# Mutating a minibinder against a rhodanese domain

The starting design was an 89-residue helical minibinder that rested mainly on its third and fourth helices against a rhodanese domain-containing protein from a Porticoccaceae bacterium. The structures and binding changes described here are computational predictions, not experimental observations.

Target sequence: MTIDSSSTHMRHTSRVSATDILIDVRHPADAEQKPLSIPDIQILNIPFFNLEQQLGALDKTCSYLLYCDKGIMSRLQAQLMRDKGFEQVAVYNQIT

Starting binder sequence: SEEEEEEIEEFLERLLELIEEVNELLDKVKDKEEKEKLIEEIMKEYADEDEDIRDMVIWFAHKKKDDPSVDPEDIVEKVYKILIEELED

This is the structural model for those sequences.
Amino acid sequence: MTIDSSSTHMRHTSRVSATDILIDVRHPADAEQKPLSIPDIQILNIPFFNLEQQLGALDKTCSYLLYCDKGIMSRLQAQLMRDKGFEQVAVYNQIT
Amino acid sequence: SEEEEEEIEEFLERLLELIEEVNELLDKVKDKEEKEKLIEEIMKEYADEDEDIRDMVIWFAHKKKDDPSVDPEDIVEKVYKILIEELED
């Protein structure tokens, strides 16, 4: 069995570059309670249940990092973006 | 490990049980505004569930509202693939 991990595995990172766009996909109630903020980084707040409908408004050439508290929902949404032709998608793990 | 796989199976069994119930509830309602209200009630009913399960149930409910052909087993299979990838044996 041949697996190309760079094209099929969802990458995880705790580092955000200045050109990354961070998408917080948490439920609004959770996002309001613990707002995500990273200096000099563009953050979009798009709940997991709205992301697929809004993909048409996103620039597919950009680099996106998806965030949620436990990682399962962000991985699911990241895979959905890749299925729709977004090539630079990864999961952001907020860890020190 | 076999213990991690059993935990994944228990998670998926619980998830499937819940989204099958939600699937049946949403099939009985045709009006989108009434479906949205039902989803709010579902969020309240499952507020004490594990956060991953709660969010997956809510995600399924919104998918089903927008596309009545969505199948609970297909959703569980997708989640299974994600969880198994994390084991990386």
């Amino acid at each position: 069995m041949t697996i190309d991990s760079s094209s099929t595995h969802m990458r995880h990172t705790s580092r955000v570059s200045a050109t990354d766009i961070l998408i917080d996909v948490r439920h609004p109630a959770d996002a309001e309670q613990k707002p995500l903020s990273i200096p000099d980084i563009q953050i979009l707040n798009i709940p997991f249940f709205n992301l697929e409908q809004q993909l048409g408004a996103l620039d597919k050439t950009c680099s996106y990092l998806l965030y949620c508290d436990k990682g399962i929902m962000s991985r699911l949404q990241a895979q959905l973006m890749r299925d729709k032709g977004f090539e630079q998608v990864a999961v952001y793990n907020q860890i020190t | 490990s076999e213990e991690e796989e059993e935990e994944i199976e228990e998670f998926l069994e619980r998830l499937l049980e819940l989204i099958e119930e939600v699937n049946e509830l949403l099939d009985k309602v045709k009006d989108k505004e009434e479906k949205e209200k039902l989803i709010e009630e579902i969020m309240k009913e499952y507020a004490d569930e594990d956060e991953d399960i709660r969010d997956m149930v809510i995600w399924f409910a919104h998918k089903k509202k927008d596309d009545p052909s969505v199948d609970p087993e297909d959703i569980v299979e997708k989640v299974y693939k994600i969880l198994i990838e994390e084991l990386e044996d």

Binder helix 3 lay across the target's hydrophobic Phe48, Phe49, Ile72, Met73 and Leu76, with charged residues around the edges. Helix 4 ran past target Ile72, Arg75 and Leu76 toward His9, and helix 2 reached target His27.

Each round mutated the baseline, the best design up to that point. Mutated residues always belong to the binder, and the partners they touch belong to the target.

## Round 1: E51L, D52Y and D55P

Glu51 sat near the like-charged target Asp69, Asp52 touched Lys70 and Ile72, and Asp55 lay against Phe48, near Asp30. The variant was a poorer predicted binder and was dropped. Leu51 and Tyr52 met Lys70, and Pro55 kept Phe48. Proline lacks a backbone NH and may have strained helix 3, though tyrosine's bulk could also have mattered.

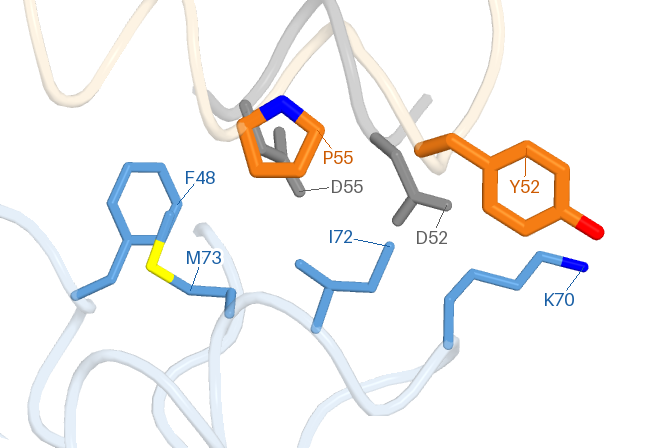
D55P and D52Y near target Phe48, Lys70, Ile72 and Met73, with old side chains gray, new ones orange and target residues blue. These views use one predicted model apiece and draw its polar contacts as dashes; only those that persist from model to model count as bonds in the text.

## Round 2: E51A, D66Q and E85Q

Glu51 neighbored target Asp69, Asp66 hydrogen-bonded to Gln53, and Glu85 engaged His9 and Arg75. Predicted binding was about the same, so the baseline stayed. Ala51 shed the charge repulsion, and Gln66 kept its hydrogen bond. Gln85 exchanged the Arg75 salt bridge for a bond to the backbone of Thr8, so gains and losses may have balanced.

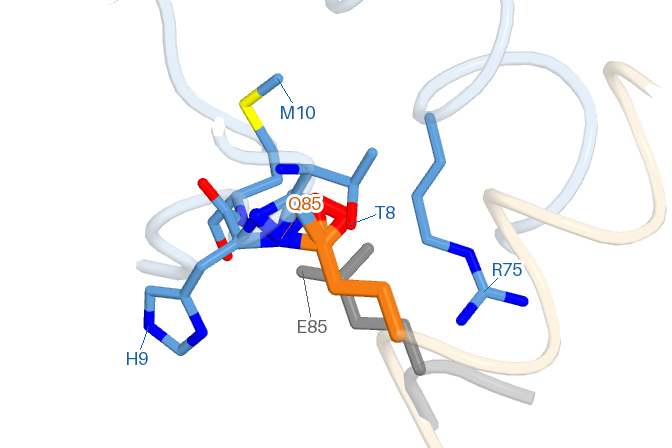
E85Q beside target Thr8, His9, Met10 and Arg75.

## Round 3: D52N, R54E, W59Y and E88S

Asp52 touched target Lys70 and Ile72, Arg54 paired with Asp30, Trp59 covered Phe48, Met73 and Leu76, and Glu88 grazed His9. The set was predicted to be harmless, but was not adopted. Asn52 and Tyr59 kept their partners, while Glu54 and Ser88 had none. Another aromatic ring could apparently fill tryptophan's role.

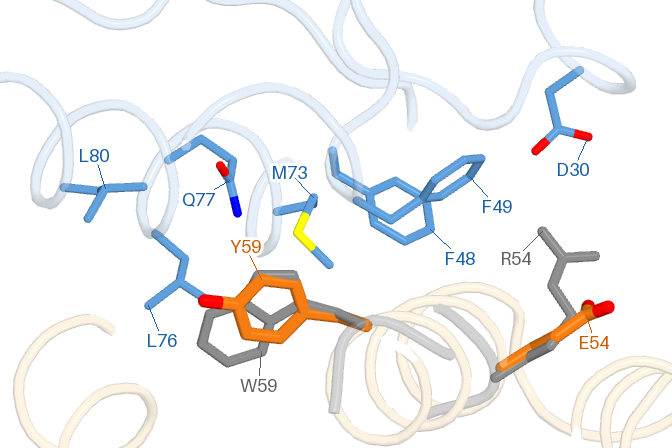
W59Y and R54E with target Asp30, Phe48, Phe49, Met73 and Leu76.

## Round 4: M56W, I82W and E85D

Met56 lay against target Ile72, Met73 and Leu76, Ile82 against Arg75 and Leu76, and Glu85 against His9 and Arg75. This design underperformed badly in silico and was discarded. Trp56 kept methionine's partners, Trp82 shifted from Leu76 to Ile72, and Asp85 lost His9. Binder Leu83 came off Ile72, suggesting that two large rings crowded this patch.

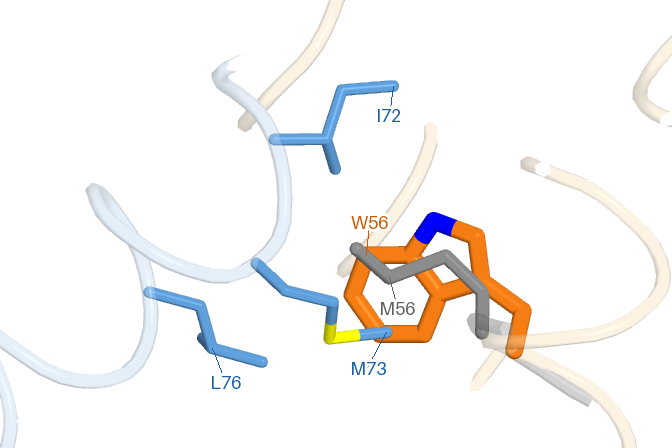
M56W facing target Ile72, Met73 and Leu76.

## Round 5: D52Q, W59V and D66N

Asp52 contacted target Lys70 and Ile72, Trp59 spanned Phe48, Met73 and Leu76, and Asp66 bonded to Gln53. By the model, the variant was less likely to bind, and it was set aside. Gln52 kept its partners, but Val59 fell short of Leu76 and Asn66 lost the hydrogen bond. Valine probably left the hydrophobic center underfilled.

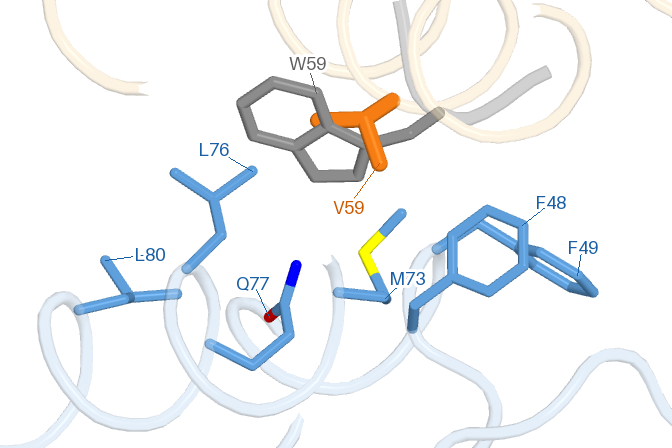
W59V among target Phe48, Phe49, Met73 and Leu76.

## Round 6: M43R, H62F and E85I

Met43 rested on target His27 and His62 on Phe49, while Glu85 made polar links to His9 and Arg75. Predicted binding hardly moved, and the baseline stood. Arg43 added a salt bridge to Asp30, Phe62 kept Phe49, and Ile85 lay against Thr8 and His9. The new ion pair may simply have offset the lost one.

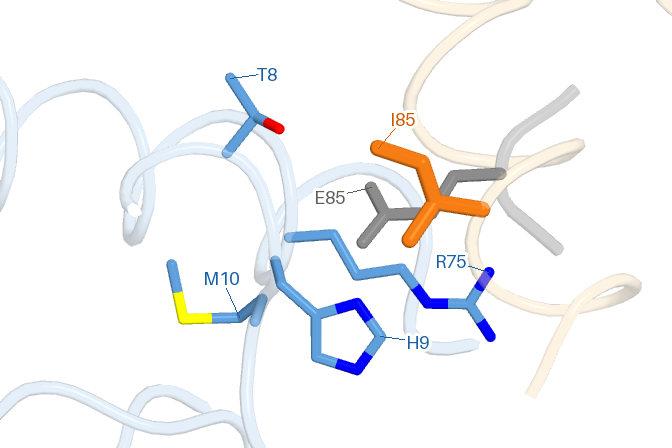
E85I near target Thr8, His9, Met10 and Arg75.

## Round 7: I58L, I82L, L83K and E86I

Ile58 touched target Phe48, Ile82 touched Arg75 and Leu76, Leu83 touched Ile72, and Glu86 paired with Arg75. The mutations were neutral in silico and were not retained. All these partners remained, with Ile86 trading the salt bridge for nonpolar contact that extended to Ile72. Binder Asp89 took up the Arg75 pairing, perhaps compensating.

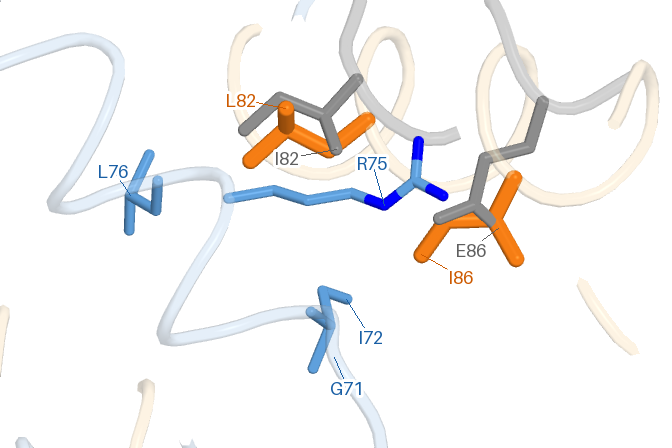
I82L and E86I against target Gly71, Ile72, Arg75 and Leu76.

## Round 8: E51Q, I82V, L83D and E86L

Glu51 lay near target Asp69, while Ile82, Leu83 and Glu86 together covered Ile72, Arg75 and Leu76. The model rated the variant level with the baseline, which stayed. Gln51 turned repulsion into a hydrogen bond with Asp69. Val82 kept its partners, but Asp83 only brushed Ile72 and Leu86 could not form a salt bridge, possibly canceling that benefit.

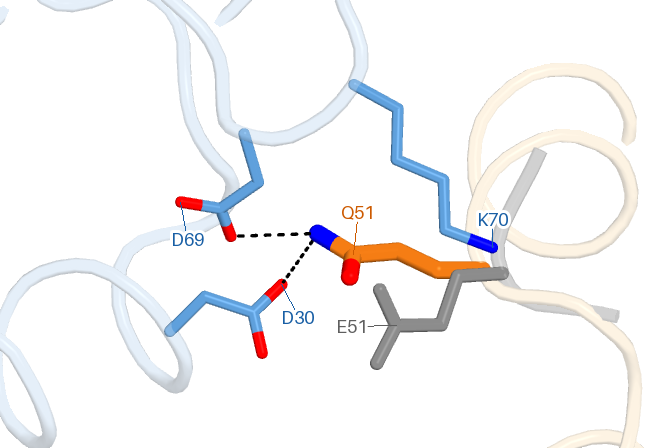
E51Q beside target Asp30, Asp69 and Lys70.

## Round 9: E51Y, E86W and E88T

Glu51 faced target Asp69, Glu86 paired with Arg75, and Glu88 skimmed His9. The combination was predicted to be harmless, without displacing the baseline. Tyr51 grazed Asp30 and Thr88 had no lasting partner. Trp86 spread over Gly71, Ile72 and Arg75, suggesting room here for a large nonpolar group.

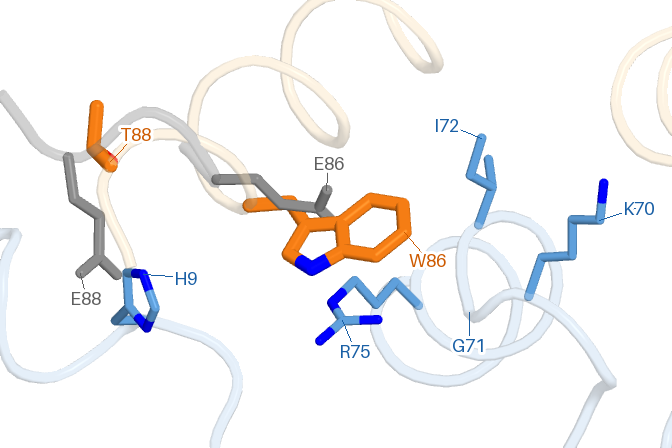
E86W and E88T with target His9, Gly71, Ile72 and Arg75.

## Round 10: H62I, I82F and L83I

His62 leaned on target Phe49, Ile82 on Arg75 and Leu76, and Leu83 on Ile72. The result was an equivalent predicted binder and was not kept. Each replacement held the same partners, so these sites seemed to accept varied hydrophobic shapes. Elsewhere, binder Lys35 gained bonds to Phe49 and Asn50, while binder Asp66 lost Gln53.

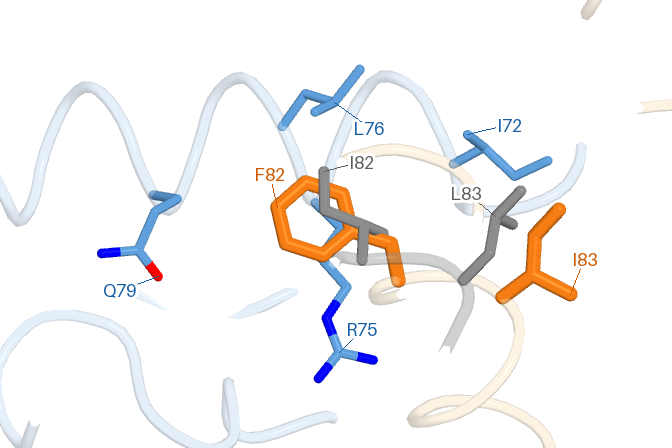
I82F and L83I near target Ile72, Arg75, Leu76 and Gln79.

## Round 11: D50N, D52S and E85Q

Asp50 formed a salt bridge with target Lys70, Asp52 touched Lys70 and Ile72, and Glu85 engaged His9 and Arg75. Computed binding was essentially unchanged, as was the baseline. Asn50 lost contact, Ser52 only grazed its partners, and Gln85 kept just the His9 hydrogen bond. The lost salt bridges apparently contributed little, perhaps because water competes for such charges.

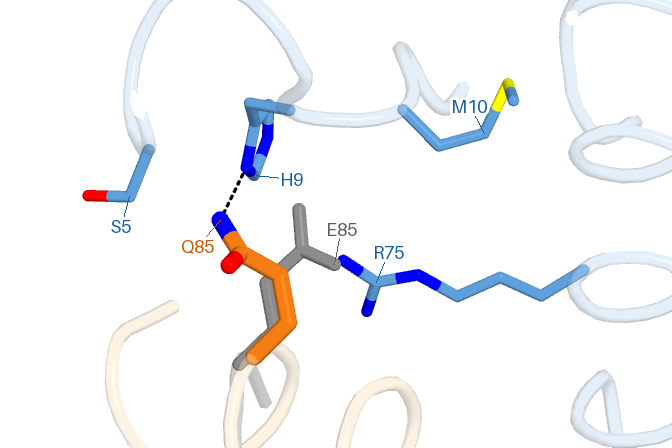
E85Q with target Ser5, His9, Met10 and Arg75.

## Round 12: M43D, I58V and D89Q

Met43 touched target His27, Ile58 touched Phe48, and the terminal Asp89 had no stable partner. The variant outperformed the baseline in silico and replaced it. Asp43 hydrogen-bonded to His27, which binder Arg54 now also contacted. Val58 kept Phe48, and Gln89 brushed His9. A carboxylate suits histidine's hydrogen-bond donor, a plausible source of the gain, although no mutation was tested alone.

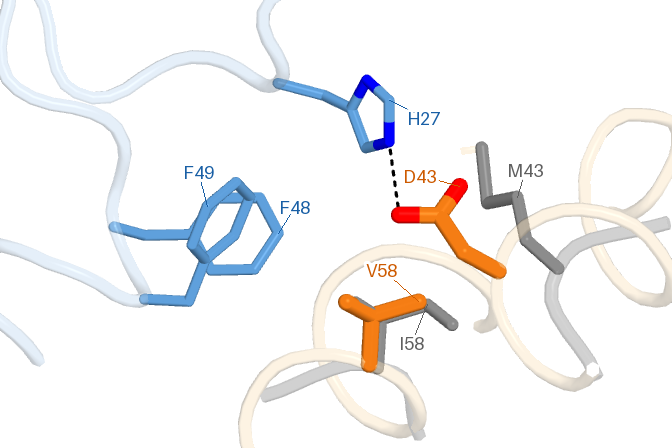
I58V and M43D near target His27, Phe48 and Phe49.

## Round 13: M56H, I82V and E85D

In the new baseline, Met56 touched target Leu76, Ile82 touched Arg75 and Leu76, and Glu85 skimmed Thr8 and His9. These mutations were predicted to be harmless and were not carried forward. His56 shifted to Ile72 and Met73, Val82 added Gln79, and Asp85 grazed His9. Since Asp85 was tolerated here, the tryptophans became likelier causes of the round 4 loss.

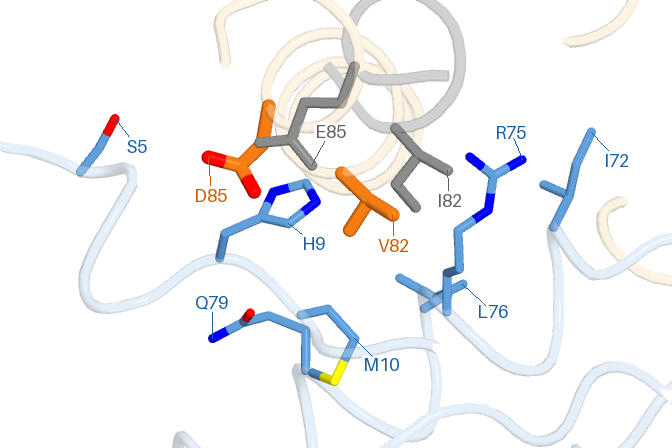
I82V and E85D with target His9, Ile72, Arg75, Leu76 and Gln79.

## Round 14: D55M, W59Q and E86Q

Asp55 lay against target Phe48 and Met73, Trp59 against those residues and Leu76, and Glu86 against Arg75. The design was far less likely to bind, by the model, and was rejected. Its placement on the target was too uncertain for contacts to be read. Losing the central aromatic ring was a likely cause, consistent with round 5, but Met55 could have contributed.

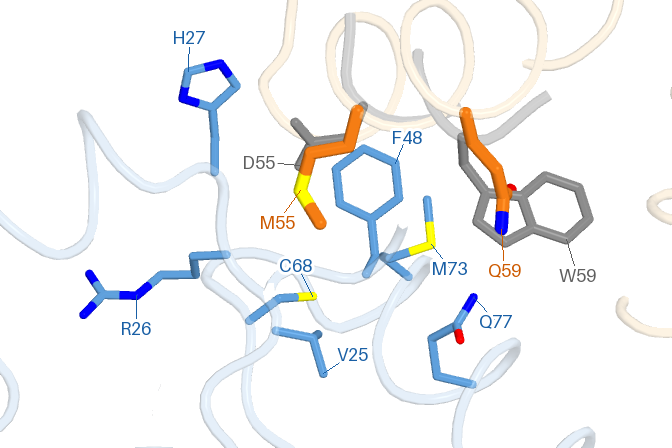
W59Q and D55M with target His27, Phe48, Met73 and Gln77.

## Round 15: R54L, H62F and Q89S

Arg54 touched target His27 and paired with Asp30, His62 met Phe49, and Gln89 brushed His9. The set was predicted to be harmful and was dropped. Phe62 and Ser89 kept similar contacts, but Leu54 lost both partners, and binder Asp43 fitted less closely against His27. Loosening around His27 may explain the decline, since losing the Asp30 bridge had been tolerated in round 3.

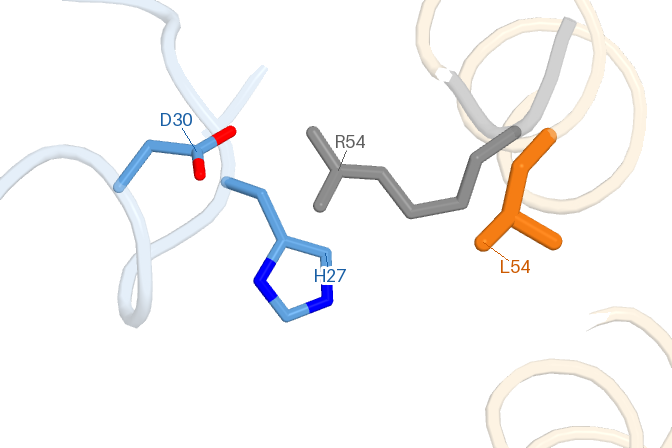
R54L near target His27 and Asp30.

## Round 16: E51K, E73L and E85D

Glu51 touched target Lys70 but sat close to the acidic Asp30 and Asp69. Binder Glu73 had no steady partner, and Glu85 skimmed Thr8 and His9. This better predicted binder became the baseline. Lys51 formed a salt bridge with Asp30, Asp85 settled against His9, and Leu73 stayed off the interface. Turning repulsion into attraction probably helped, even though binder Asp50 and Asp52 lost Lys70.

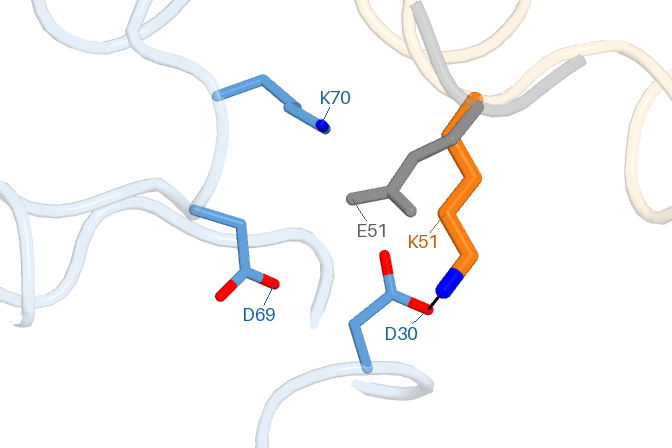
E51K among target Asp30, Asp69 and Lys70.

## Round 17: R54K, F60Y, I82V and E86M

Arg54 engaged target His27 and Asp30, Phe60 had no stable partner, Ile82 touched Arg75 and Leu76, and Glu86 grazed His12 and Arg75. Together the mutations were predicted to be helpful, and they were adopted. Lys54 only brushed His27, and Tyr60 remained out of contact. Val82 added Ile72, while Met86 covered Gly71, Ile72 and Arg75.

Binder Met56 also reached Ile72, Val79 met Leu76, and Asp52 paired with Lys70. A closer overall fit seemed likelier than any single cause, as Val82 and nonpolar residues at 86 had appeared in neutral variants.

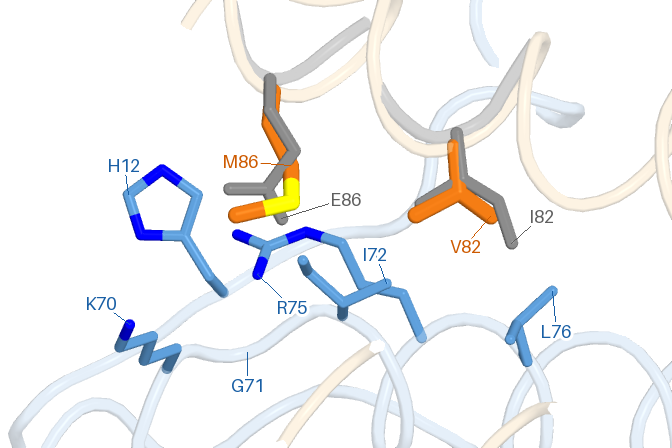
I82V and E86M against target Gly71, Ile72, Arg75 and Leu76.

## Round 18: D43S, V58L and Q89V

Asp43 hydrogen-bonded to target His27, and Val58 touched Phe48. Gln89 now lay against His9 and His12, bonding to Arg75 and the Met10 backbone. The variant underperformed in silico and was not kept. Leu58 retained Phe48, but Ser43 lost His27 and Val89 only grazed His12. The missing hydrogen bonds were the probable cost, with serine too short and valine nonpolar.

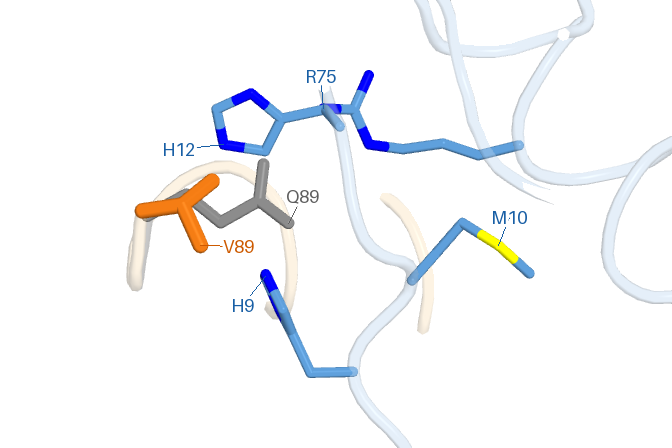
Q89V near target His9, Met10, His12 and Arg75.

## Round 19: D52Y, K54N and L83F

Asp52 paired with target Lys70 and touched Ile72, Lys54 brushed His27, and Leu83 met Ile72. The model made this a much poorer binder, so the baseline held. Tyr52 kept its partners without the salt bridge, Asn54 lost contact, and Phe83 stayed on Ile72, while binder Met86 left Gly71. Two added rings may have crowded Ile72, and Tyr52 had also featured in the round 1 decline.

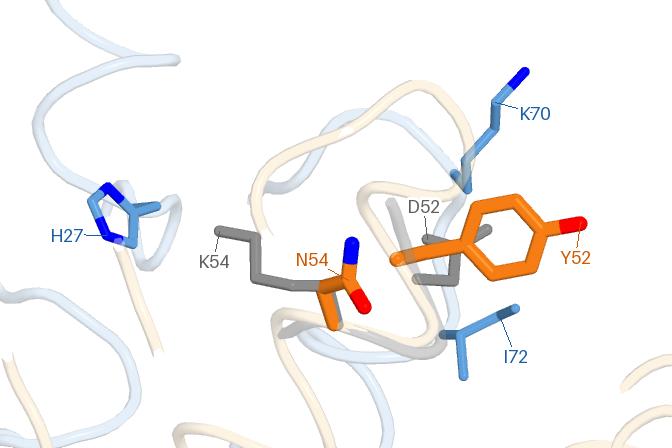
D52Y and K54N with target His27, Lys70 and Ile72.

## The final design

The best design came from round 17. It carried M43D, E51K, R54K, I58V, F60Y, E73L, I82V, E85D, E86M and D89Q, and was a far better predicted binder than the start, with a confidently modelled interface.

Final binder sequence: SEEEEEEIEEFLERLLELIEEVNELLDKVKDKEEKEKLIEEIDKEYADEDKDIKDMVVWYAHKKKDDPSVDPLDIVEKVYKVLIDMLEQ

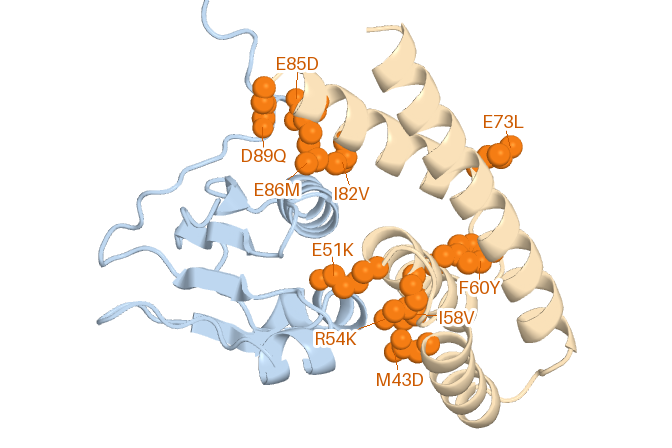
The final complex, with the target pale blue, the binder pale orange and side chains differing from the start as orange spheres.

## What this target wants from a binder

The predictions favored an aromatic residue at binder position 59, covering target Phe48, Met73 and Leu76, flanked by Val58 on Phe48 and His62 on Phe49. Moderately sized nonpolar side chains at binder positions 56, 82, 83 and 86 suited the surface around target Ile72, Arg75 and Leu76.

At the edges, the model preferred polar partners: binder Asp43 for target His27, Lys51 for Asp30, Asp52 for Lys70, and Gln89 for Arg75 and the Met10 backbone. Binder position 85 was permissive.

The predictions argued against a small or polar, nonaromatic residue at 59, proline or methionine at 55, tryptophans at both 56 and 82, and aromatic bulk at 52, especially alongside Phe83. Because mutations always came in groups, each single-position preference remains an inference.